Side-chain swaps in a minibinder against low choriolytic enzyme

A phenylalanine on a loop of low choriolytic enzyme is the landmark of this site, and the 89-residue starting binder gathers hydrophobic side chains around its ring.

Target sequence: NAMKCFGAPDSCRWPKSSNGIVKVPYVVSDNYESDEKETIRNAMKEFAEKTCIHFVPRNNERAYLSLEPRFGCKSMMGYVGDKQVVVLQRFGCIKHAVIQHELLHALGFYHEHTRSDRDQHVKINWENIIKDFTHNFDKNDTDNLGTPYDYGSIMHYGRTAFGKDRKETITPIPNPKAAIGQTERMSDIDILRVNKLYKC

Starting binder: MTAQEMLEETIEYIKKFSKKQLLQFFLELVIDASDSGLEHNLNDLGHIYDELEGMSEKKVQKVLVKIARDFSEEDLEVALRIARKIAAQ

The predicted pose of the binder on its target:
């Protein structure tokens, strides 16, 4: 569920090399421990195995990802054309799935429940959302790449995300018990979307 | 104030806070992060909140001190402002 580029076409996409590889330069903060760095590298490696996205150590490229242990699990959306920070807080964010989730944001993908067509697939229980976070449930103007809504996407919120008293904020349609919010790995459709967007 | 001074004062508040105040502190940090203009996944911060809620007060204090030691200067400016606000309630 890809962001649409503002301005020039594909201006928010990481550039593709003539050999068909999309190189995404990166730097991992020296403040991470060696096992944390290994977890980050392993999450990145899966992209090269399944897509044309290759995260490569930065040499002196102007545009690159800087993975830093600040507060939060955060990423900027898409290609910025300069340094962009991917924040992976030590407590909670150094997990295979979380790292892949943030890297998908950096590749230009929104959360699943914000798809332009999401109301056909989930009900948002607005009354149950902690008021400061209601904007996290707004729809985005997305290019869905001809792919179906994916309840199993690594970009999908869990059913109680930001809920008052852990109440459900998202209820799947038509089956309210359908599993959402998996935190294991990229789904097959997550991978398909990367391959479609970057024409791998 | 220097980043070290902000960190030390923030840690002092964390060590004085009740569990309710610690959870409020964490939640307000998350709220500020959601308003920062960065695209981000807040889903995992919600899971972290659930983990903290299940811990003893002393364990939450230790975790938040560890998190605070990784704060950027920008994070510290926000964190100290929030901590002072909570302490004044």
């Amino acid at each position: 569920n890809a962001m649409k580029c503002f301005g020039a076409p594909d201006s928010c996409r990481w550039p593709k090399s003539s050999n068909g590889i999309v190189k995404v330069p990166y730097v991992v903060s020296d403040n991470y421990e060696s096992d944390e760095k290994e977890t980050i590298r392993n999450a990145m490696k899966e992209f090269a195995e399944k897509t044309c996205i290759h995260f490569v150590p930065r040499n002196n490229e102007r545009a690159y990802l800087s993975l830093e242990p600040r507060f939060g699990c955060k990423s900027m959306m898409g290609y910025v054309g300069d340094k962009q920070v991917v924040v992976l807080q030590r407590f909670g964010c150094i997990k295979h799935a979380v790292i892949q989730h943030e890297l998908l944001h950096a590749l230009g993908f929104y959360h699943e429940h914000t798809r332009s067509d999401r109301d056909q697939h989930v009900k948002i229980n607005w009354e149950n959302i902690i008021k400061d976070f209601t904007h996290n449930f707004d729809k985005n103007d997305t290019d869905n790449l001809g792919t179906p809504y994916d309840y199993g996407s690594i970009m999908h919120y869990g059913r109680t995300a930001f809920g008052k008293d852990r109440k459900e904020t998202i209820t799947p349609i038509p089956n309210p018990k359908a599993a959402i919010g998996q935190t294991e790995r990229m789904s097959d459709i997550d991978i398909l979307r990367v391959n479609k967007l970057y024409k791998c | 104030m220097t980043a070290q001074e902000m960190l030390e004062e923030t840690i002092e508040y964390i060590k004085k806070f009740s569990k309710k105040q610690l959870l409020q502190f964490f939640l307000e940090l998350v709220i500020d992060a959601s308003d920062s203009g960065l695209e981000h996944n807040l889903n995992d911060l919600g899971h972290i909140y659930d983990e903290l809620e299940g811990m003893s007060e002393k364990k939450v204090q230790k975790v938040l001190v560890k998190i605070a030691r990784d704060f950027s200067e920008e994070d510290l400016e926000v964190a100290l402002r929030i901590a002072r606000k909570i302490a004044a309630q």

That ring is target F71. Binder helix 2 lies across it and target F133, the following loop runs along the target strand C73 to S75, and helices 3 and 4 meet target F91. All structures and binding effects here are computed predictions, not measurements. Each candidate is made from, and compared with, the best design so far, called the parent.

1. Q: Binder loop residue H40 touches target K74, and N43 in helix 3 touches target Y157. How would H40D with N43F change engagement with the target?
A: Predicted engagement is about the same, so the parent stays. D40 only grazes the target, while F43 finds target T183. Neither original side chain seems essential, though the swaps could offset each other.

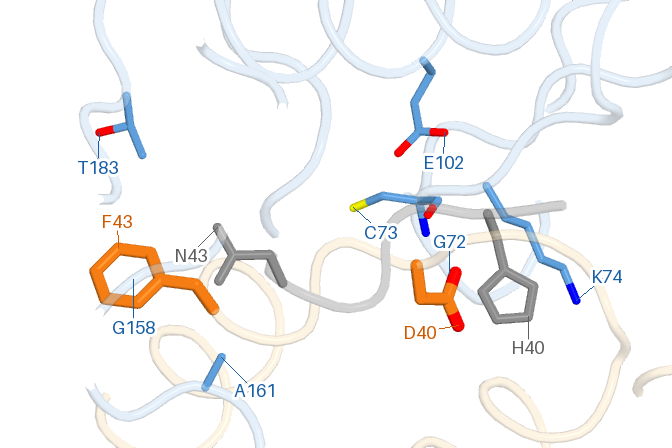
H40D and N43F near target K74, G158 and T183, with old side chains gray, new ones orange and target residues blue. Each close-up shows one of several predicted models, with close polar atoms joined by dashes; some don't hold up in repeat predictions, and the text doesn't count them.

2. Q: I48, in binder helix 3, rests on target F91 and G92. What does I48L do to affinity?
A: It lowers predicted affinity and is dropped. L48 keeps target F91 but loses G92, and binder D50 loses its salt bridge to target R166. Isoleucine branches closer to the backbone, which probably fits this spot better.

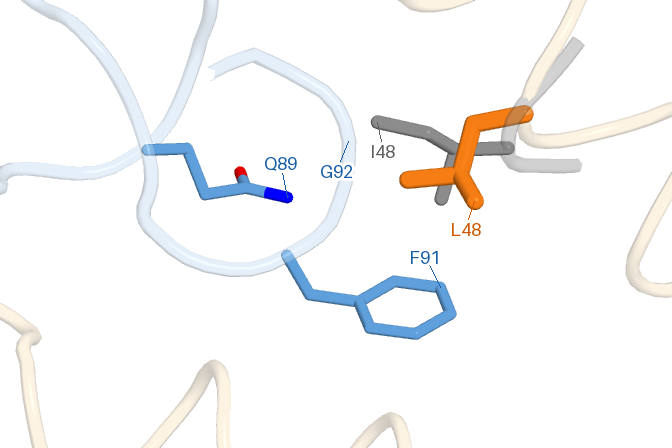
I48L beside target Q89, F91 and G92.

3. Q: Binder D44 in helix 3 touches target V98 and sits near the like-charged E102, while binder I67 in helix 4 touches target F71, Q89 and F91. Is it true that D44Q with I67M would leave binding unaffected?
A: No, predicted binding rises sharply, and this becomes the parent. Q44 keeps target V98, adds C73 and hydrogen-bonds to the G92 backbone. M67 holds target Q89 and F91. Trading charge repulsion for a hydrogen bond is a plausible reason, but the two swaps share the credit.

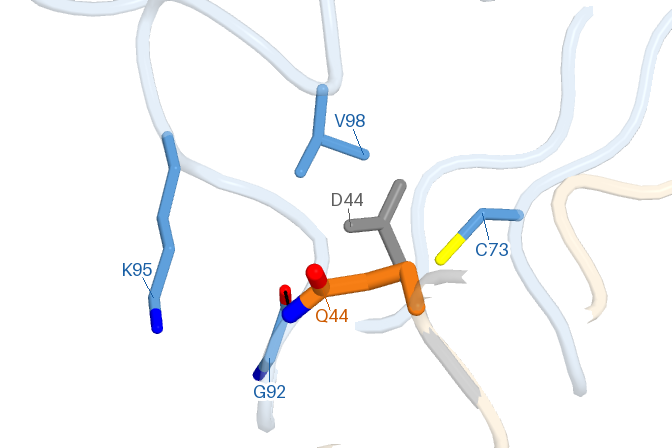
D44Q among target C73, G92, K95 and V98.

4. Q: E77, in binder helix 5, has no lasting contact with the target. Which binds more strongly, E77K or the parent?
A: Neither; they look equivalent in the model, and the parent stays. K77 also sits clear of the target, which probably explains why reversing the charge matters so little.

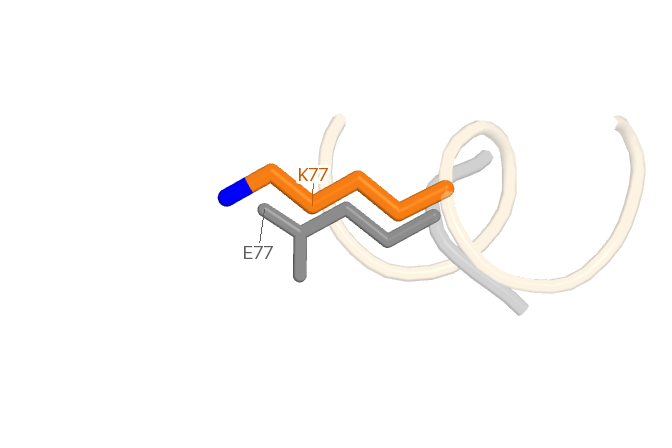
E77K, with no target residue near enough to draw.

5. Q: Binder S34 in helix 2 touches target F133 and bonds through its backbone to H135. Binder D70 in helix 4 touches target P69 and forms a salt bridge with R90. How would S34Q with D70Q change engagement?
A: Modelled engagement weakens, and both are dropped. Q34 hydrogen-bonds to target D132, H135 and N136, but Q70 merely rests against target R90. The lost charge pair may outweigh the new bonds, though neither swap is isolated.

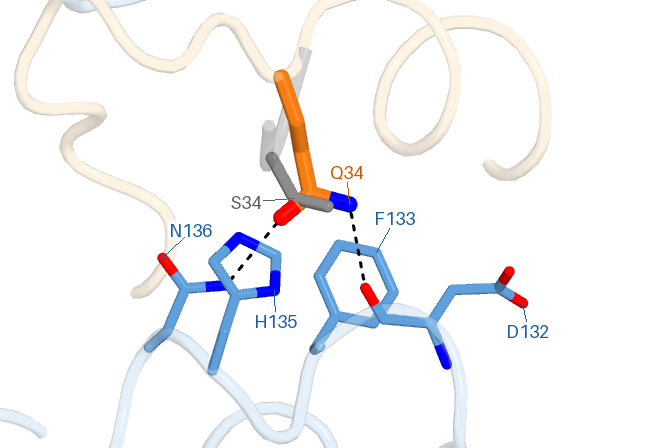
S34Q with target D132, F133, H135 and N136.

6. Q: Binder V30 in helix 2 leans on target F133, and M67 in helix 4 on target Q89 and F91. What do V30D and M67Q do to affinity?
A: They lower predicted affinity, so the parent stands. D30 hardly reaches the target, and Q67 hydrogen-bonds to target Q89 but leaves F91. Both swaps take a hydrophobic partner from an aromatic ring, so either could be responsible.

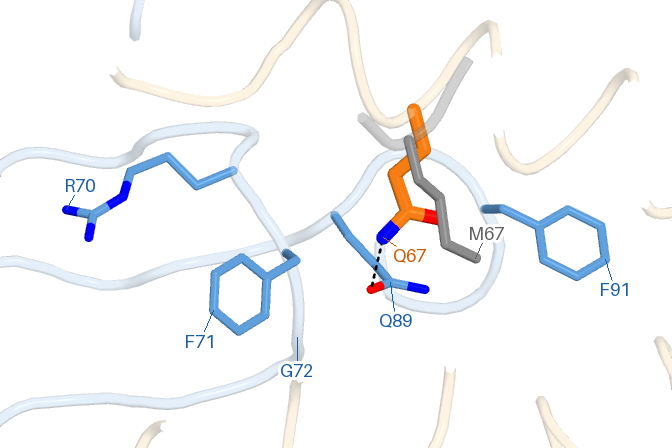
M67Q near target F71, Q89 and F91.

7. Q: Binder I31 in helix 2 touches target D132 and F133. Binder loop residue N41 pairs backbones with target C73 and touches H101. Would I31N with N41R leave binding unaffected?
A: No, predicted binding drops steeply, and the candidate is discarded. The binder shifts position, and R41 loses the backbone pairing, although N31 still touches target F133. Arginine may be too long for this niche, but lost hydrophobic surface at binder position 31 could also contribute.

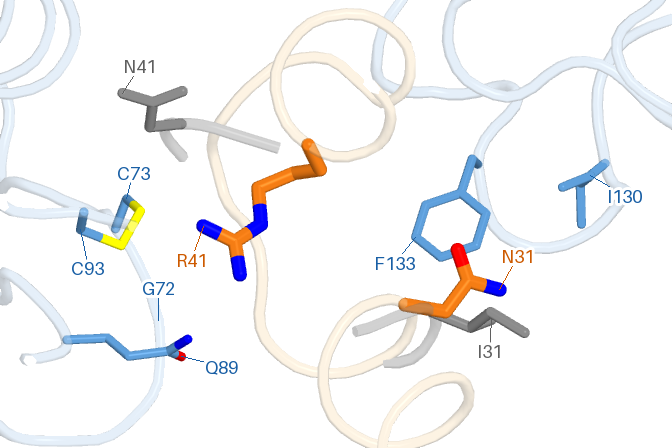
N41R and I31N near target C73, Q89 and F133, with the old binder laid onto the new pose.

8. Q: Binder F26 in helix 2 meets target F71, and L42 in helix 3 sits among target F133, N136 and F162. How does F26Y with L42Y rank against the parent?
A: The parent is predicted to bind more strongly and stays. Both tyrosines keep the old partners, but binder N43 loses target Y157 and G158. A bulkier residue 42 may displace its neighbour, though this pair alone cannot assign blame.

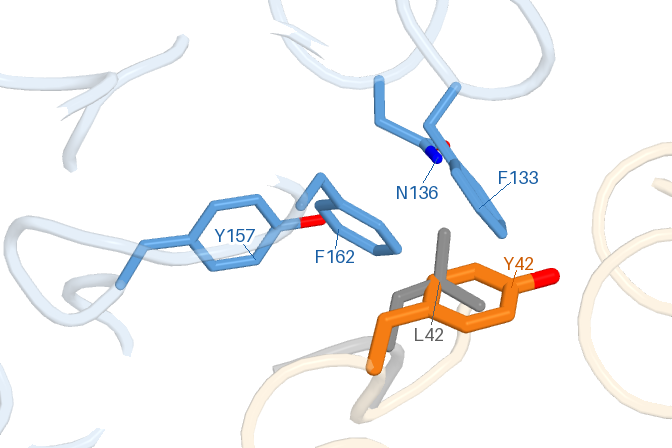
L42Y among target F133, N136, Y157 and F162.

9. Q: Binder loop residue E39 pairs backbones with target S75 and lies against M77 and H105. How would E39Q change engagement?
A: Computed engagement is essentially unchanged, and E39 stays. Q39 makes the same contacts, suggesting that the negative charge is dispensable.

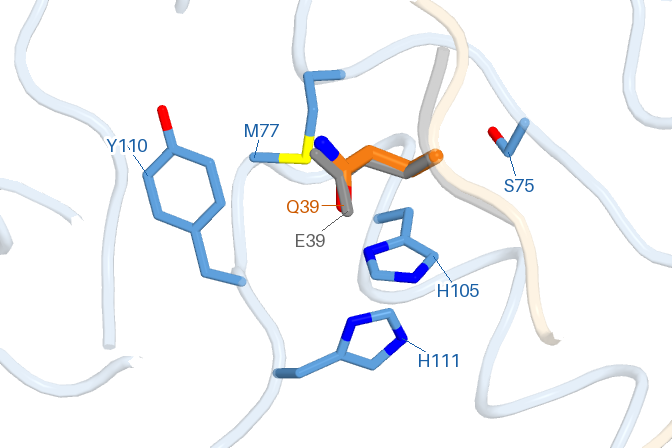
E39Q beside target S75, M77 and H105.

10. Q: Binder F26 in helix 2 rests against target F71. What does F26Y alone do to affinity?
A: Nothing meaningful; predicted affinity holds steady and the parent remains. Y26 still meets target F71, so the added hydroxyl seems tolerated. This points to L42Y as the likely liability in candidate 8.

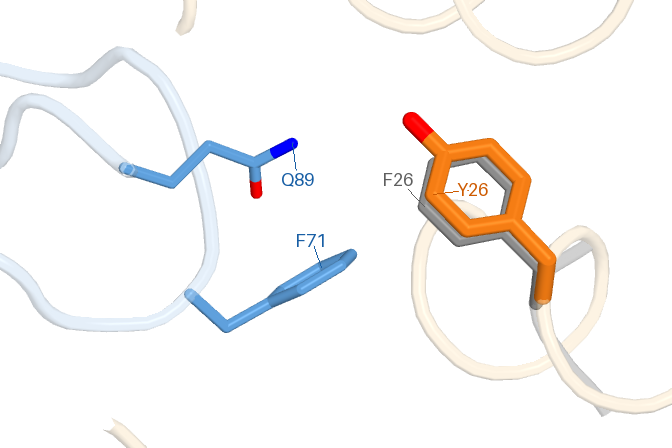
F26Y with target F71 and Q89.

11. Q: L29, in binder helix 2, also touches target F71. Is it true that L29M would leave binding unaffected?
A: No, predicted binding rises slightly, and L29M is carried forward. M29 touches the same ring and nothing changes elsewhere, so the contacts do not explain the gain. Flexible methionine may settle a little more snugly.

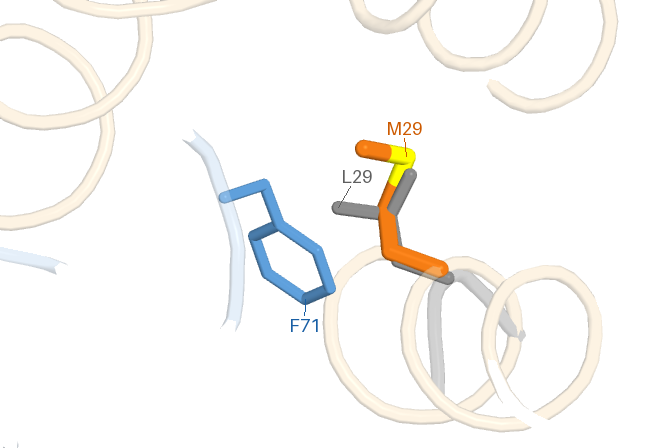
L29M against target F71.

12. Q: In the binder loop, L38 lies along target K74, S75 and M76, while E39 pairs with the target S75 backbone and touches M77, H105 and Y110. Which binds more strongly, L38S with E39L or the parent?
A: The predictions look equivalent, so the parent stays. S38 retains only target K74, while L39 keeps the backbone pairing and target M77 and H105. This stretch may depend more on its backbone than on its side chains.

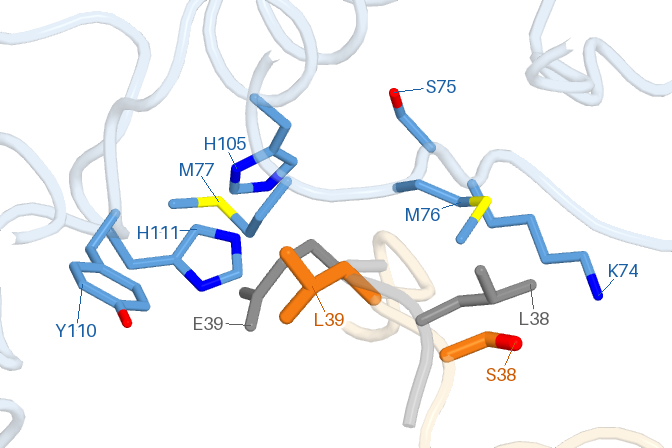
E39L and L38S along target K74, S75, M76 and M77.

13. Q: Binder E39 sits against target S75, M77, H105 and Y110, while N43 in helix 3 touches target Y157 and bonds to the G158 backbone. How would E39Q with N43Q change engagement?
A: Expected engagement stays about level, and neither is kept. Q39 hydrogen-bonds to the backbone of target S75, and Q43 to those of target Y157 and G158. The amides appear to exchange one set of contacts for a comparable one.

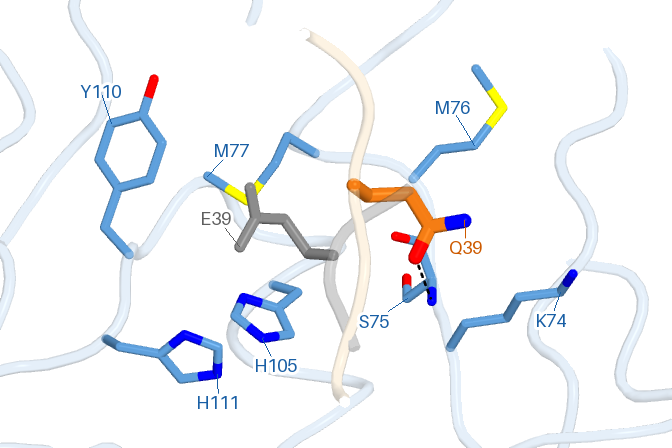
E39Q near target K74, S75 and M76.

14. Q: D70, in binder helix 4, touches target P69 and pairs its charge with target R90. What does D70F do to affinity?
A: It greatly lowers predicted affinity and is dropped. F70 lies against target N31 and R90 but cannot form a salt bridge. Together with candidate 5, this suggests that target R90 needs an opposite charge more than it needs simple contact.

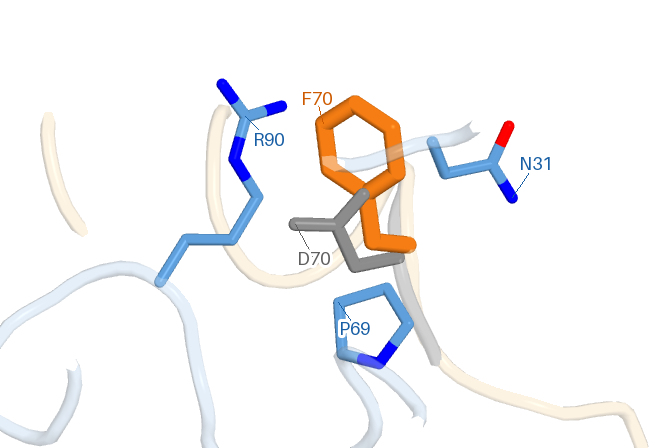
D70F with target N31, P69 and R90.

15. Q: In binder helix 3, Q44 touches target C73 and V98 and bonds to the G92 backbone, while L52 touches target F91. Would Q44L with L52I leave binding unaffected?
A: No, modelled binding falls sharply, so the parent stands. L44 keeps only target V98, and I52 still meets target F91. Leucine is uncharged like glutamine but cannot make its hydrogen bond, a likely cost, although L52I may share the blame.

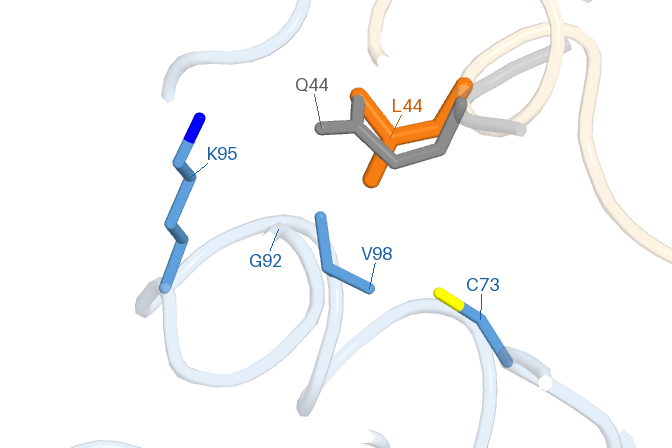
Q44L among target C73, G92, K95 and V98.

16. Q: Binder N41 bonds through its backbone to target C73 and E102 and touches H101. M55, in the binder loop after helix 3, touches target F91. How does N41Y with M55F rank against the parent?
A: The parent is expected to bind more strongly and is retained. Both rings keep the old contacts, and Y41 adds target V98, while binder L38 loses target S75. Crowding is possible, but the contacts offer no clear explanation.

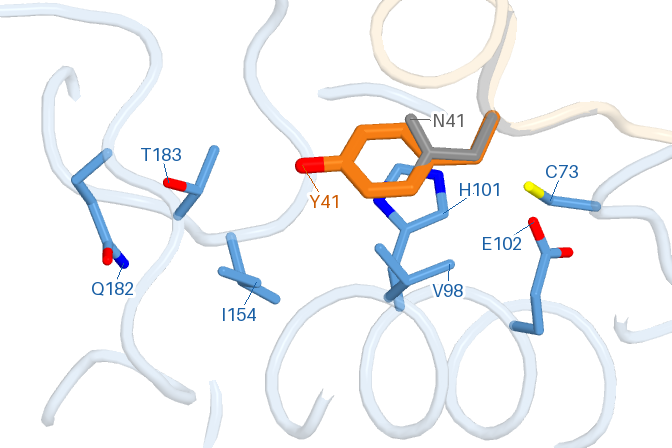
N41Y near target C73, V98, H101 and E102.

17. Q: Binder E39 pairs with the target S75 backbone and reaches M77, H105 and Y110. How would E39M change engagement?
A: Predicted engagement hardly moves, and the parent stays. M39 keeps all of these but target Y110. With glutamine and leucine also tolerated, side-chain chemistry seems to matter little here.

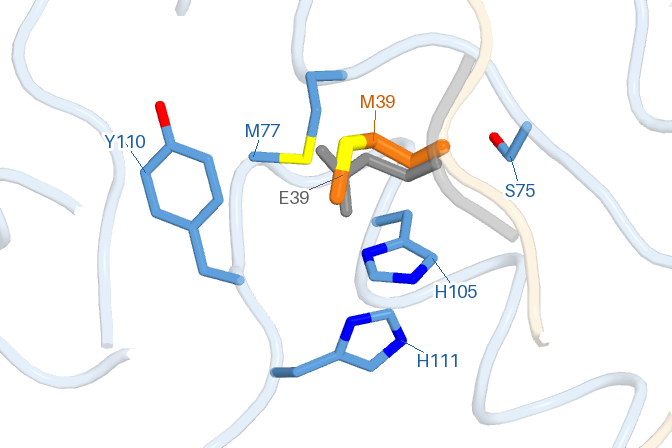
E39M beside target S75, M77, H105 and Y110.

18. Q: Binder E8 in helix 1 has no stable target contact, while loop residue H40 touches target K74 and bonds through its backbone to H111. What do E8N and H40V do to affinity?
A: They raise predicted affinity, and both are carried forward. N8 stays clear of the target, and V40 keeps target K74 without the H111 bond. Binder N41 gains a hydrogen bond to target E102, and binder V30 reaches target F162. Valine favors an extended backbone and may steady the loop in a way that aspartate in candidate 1 would not, but its effect is not separated from that of E8N.

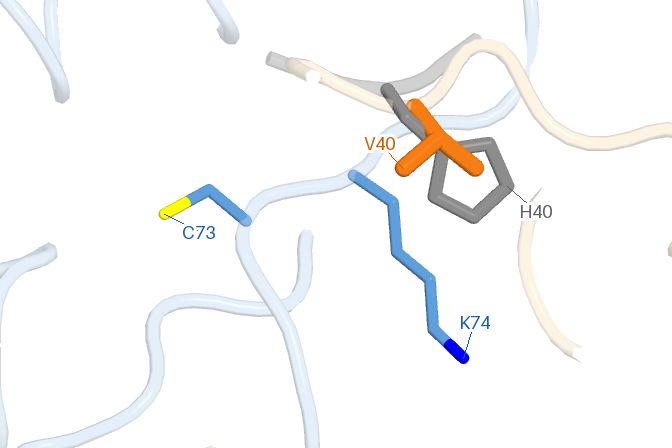
H40V beside target C73 and K74.

19. Q: Binder loop residues M55 and S72 touch target F91 and R70, respectively. Is it true that M55V with S72D would leave binding unaffected?
A: Yes, predicted binding is essentially unaffected, and the parent stays. V55 lets go of target F91, while D72 forms a salt bridge with target R70. The loss and gain may cancel, or both may be minor.

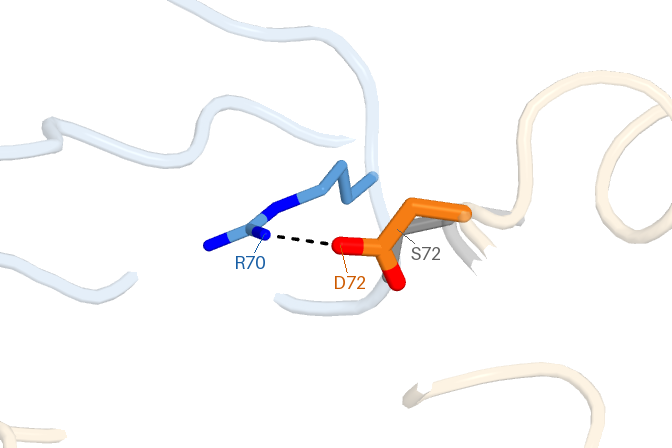
S72D with target R70.

The best design overall is candidate 18, which carries E8N, L29M, H40V, D44Q and I67M. Its interface is modelled with confidence, and it is predicted to bind far better than the start.

Final binder: MTAQEMLNETIEYIKKFSKKQLLQFFLEMVIDASDSGLEVNLNQLGHIYDELEGMSEKKVQKVLVKMARDFSEEDLEVALRIARKIAAQ

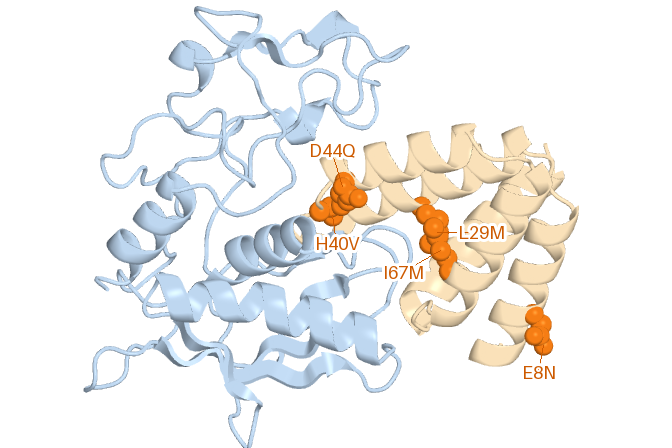
The whole final complex, with the target pale blue, the binder pale orange and side chains that differ from the start as orange spheres.

The predictions favor hydrophobic cover for this target's aromatic rings. Binder F26, M29, V30 and A33 surround target F71, binder V30, I31 and L42 cover target F133, and binder I48, L52 and M67 meet target F91. Shape counts too, with isoleucine preferred over leucine at binder position 48 and methionine slightly preferred at 29.

They also favor a binder loop that pairs its backbone with target C73 and S75, with valine at 40 and a compact asparagine at 41 in the best design, while position 39 accepts varied side chains. The favored polar anchors are a neutral amide at binder 44, bonding to the target G92 backbone, and an acid at binder 70, facing target R90.

The clearest swaps to avoid are D70F and I48L. With less certainty, because the evidence comes from paired swaps, the predictions also disfavor bulky residues at binder 41 and 42, aspartate or leucine at 44, and polar replacements at 30, 31 and 67.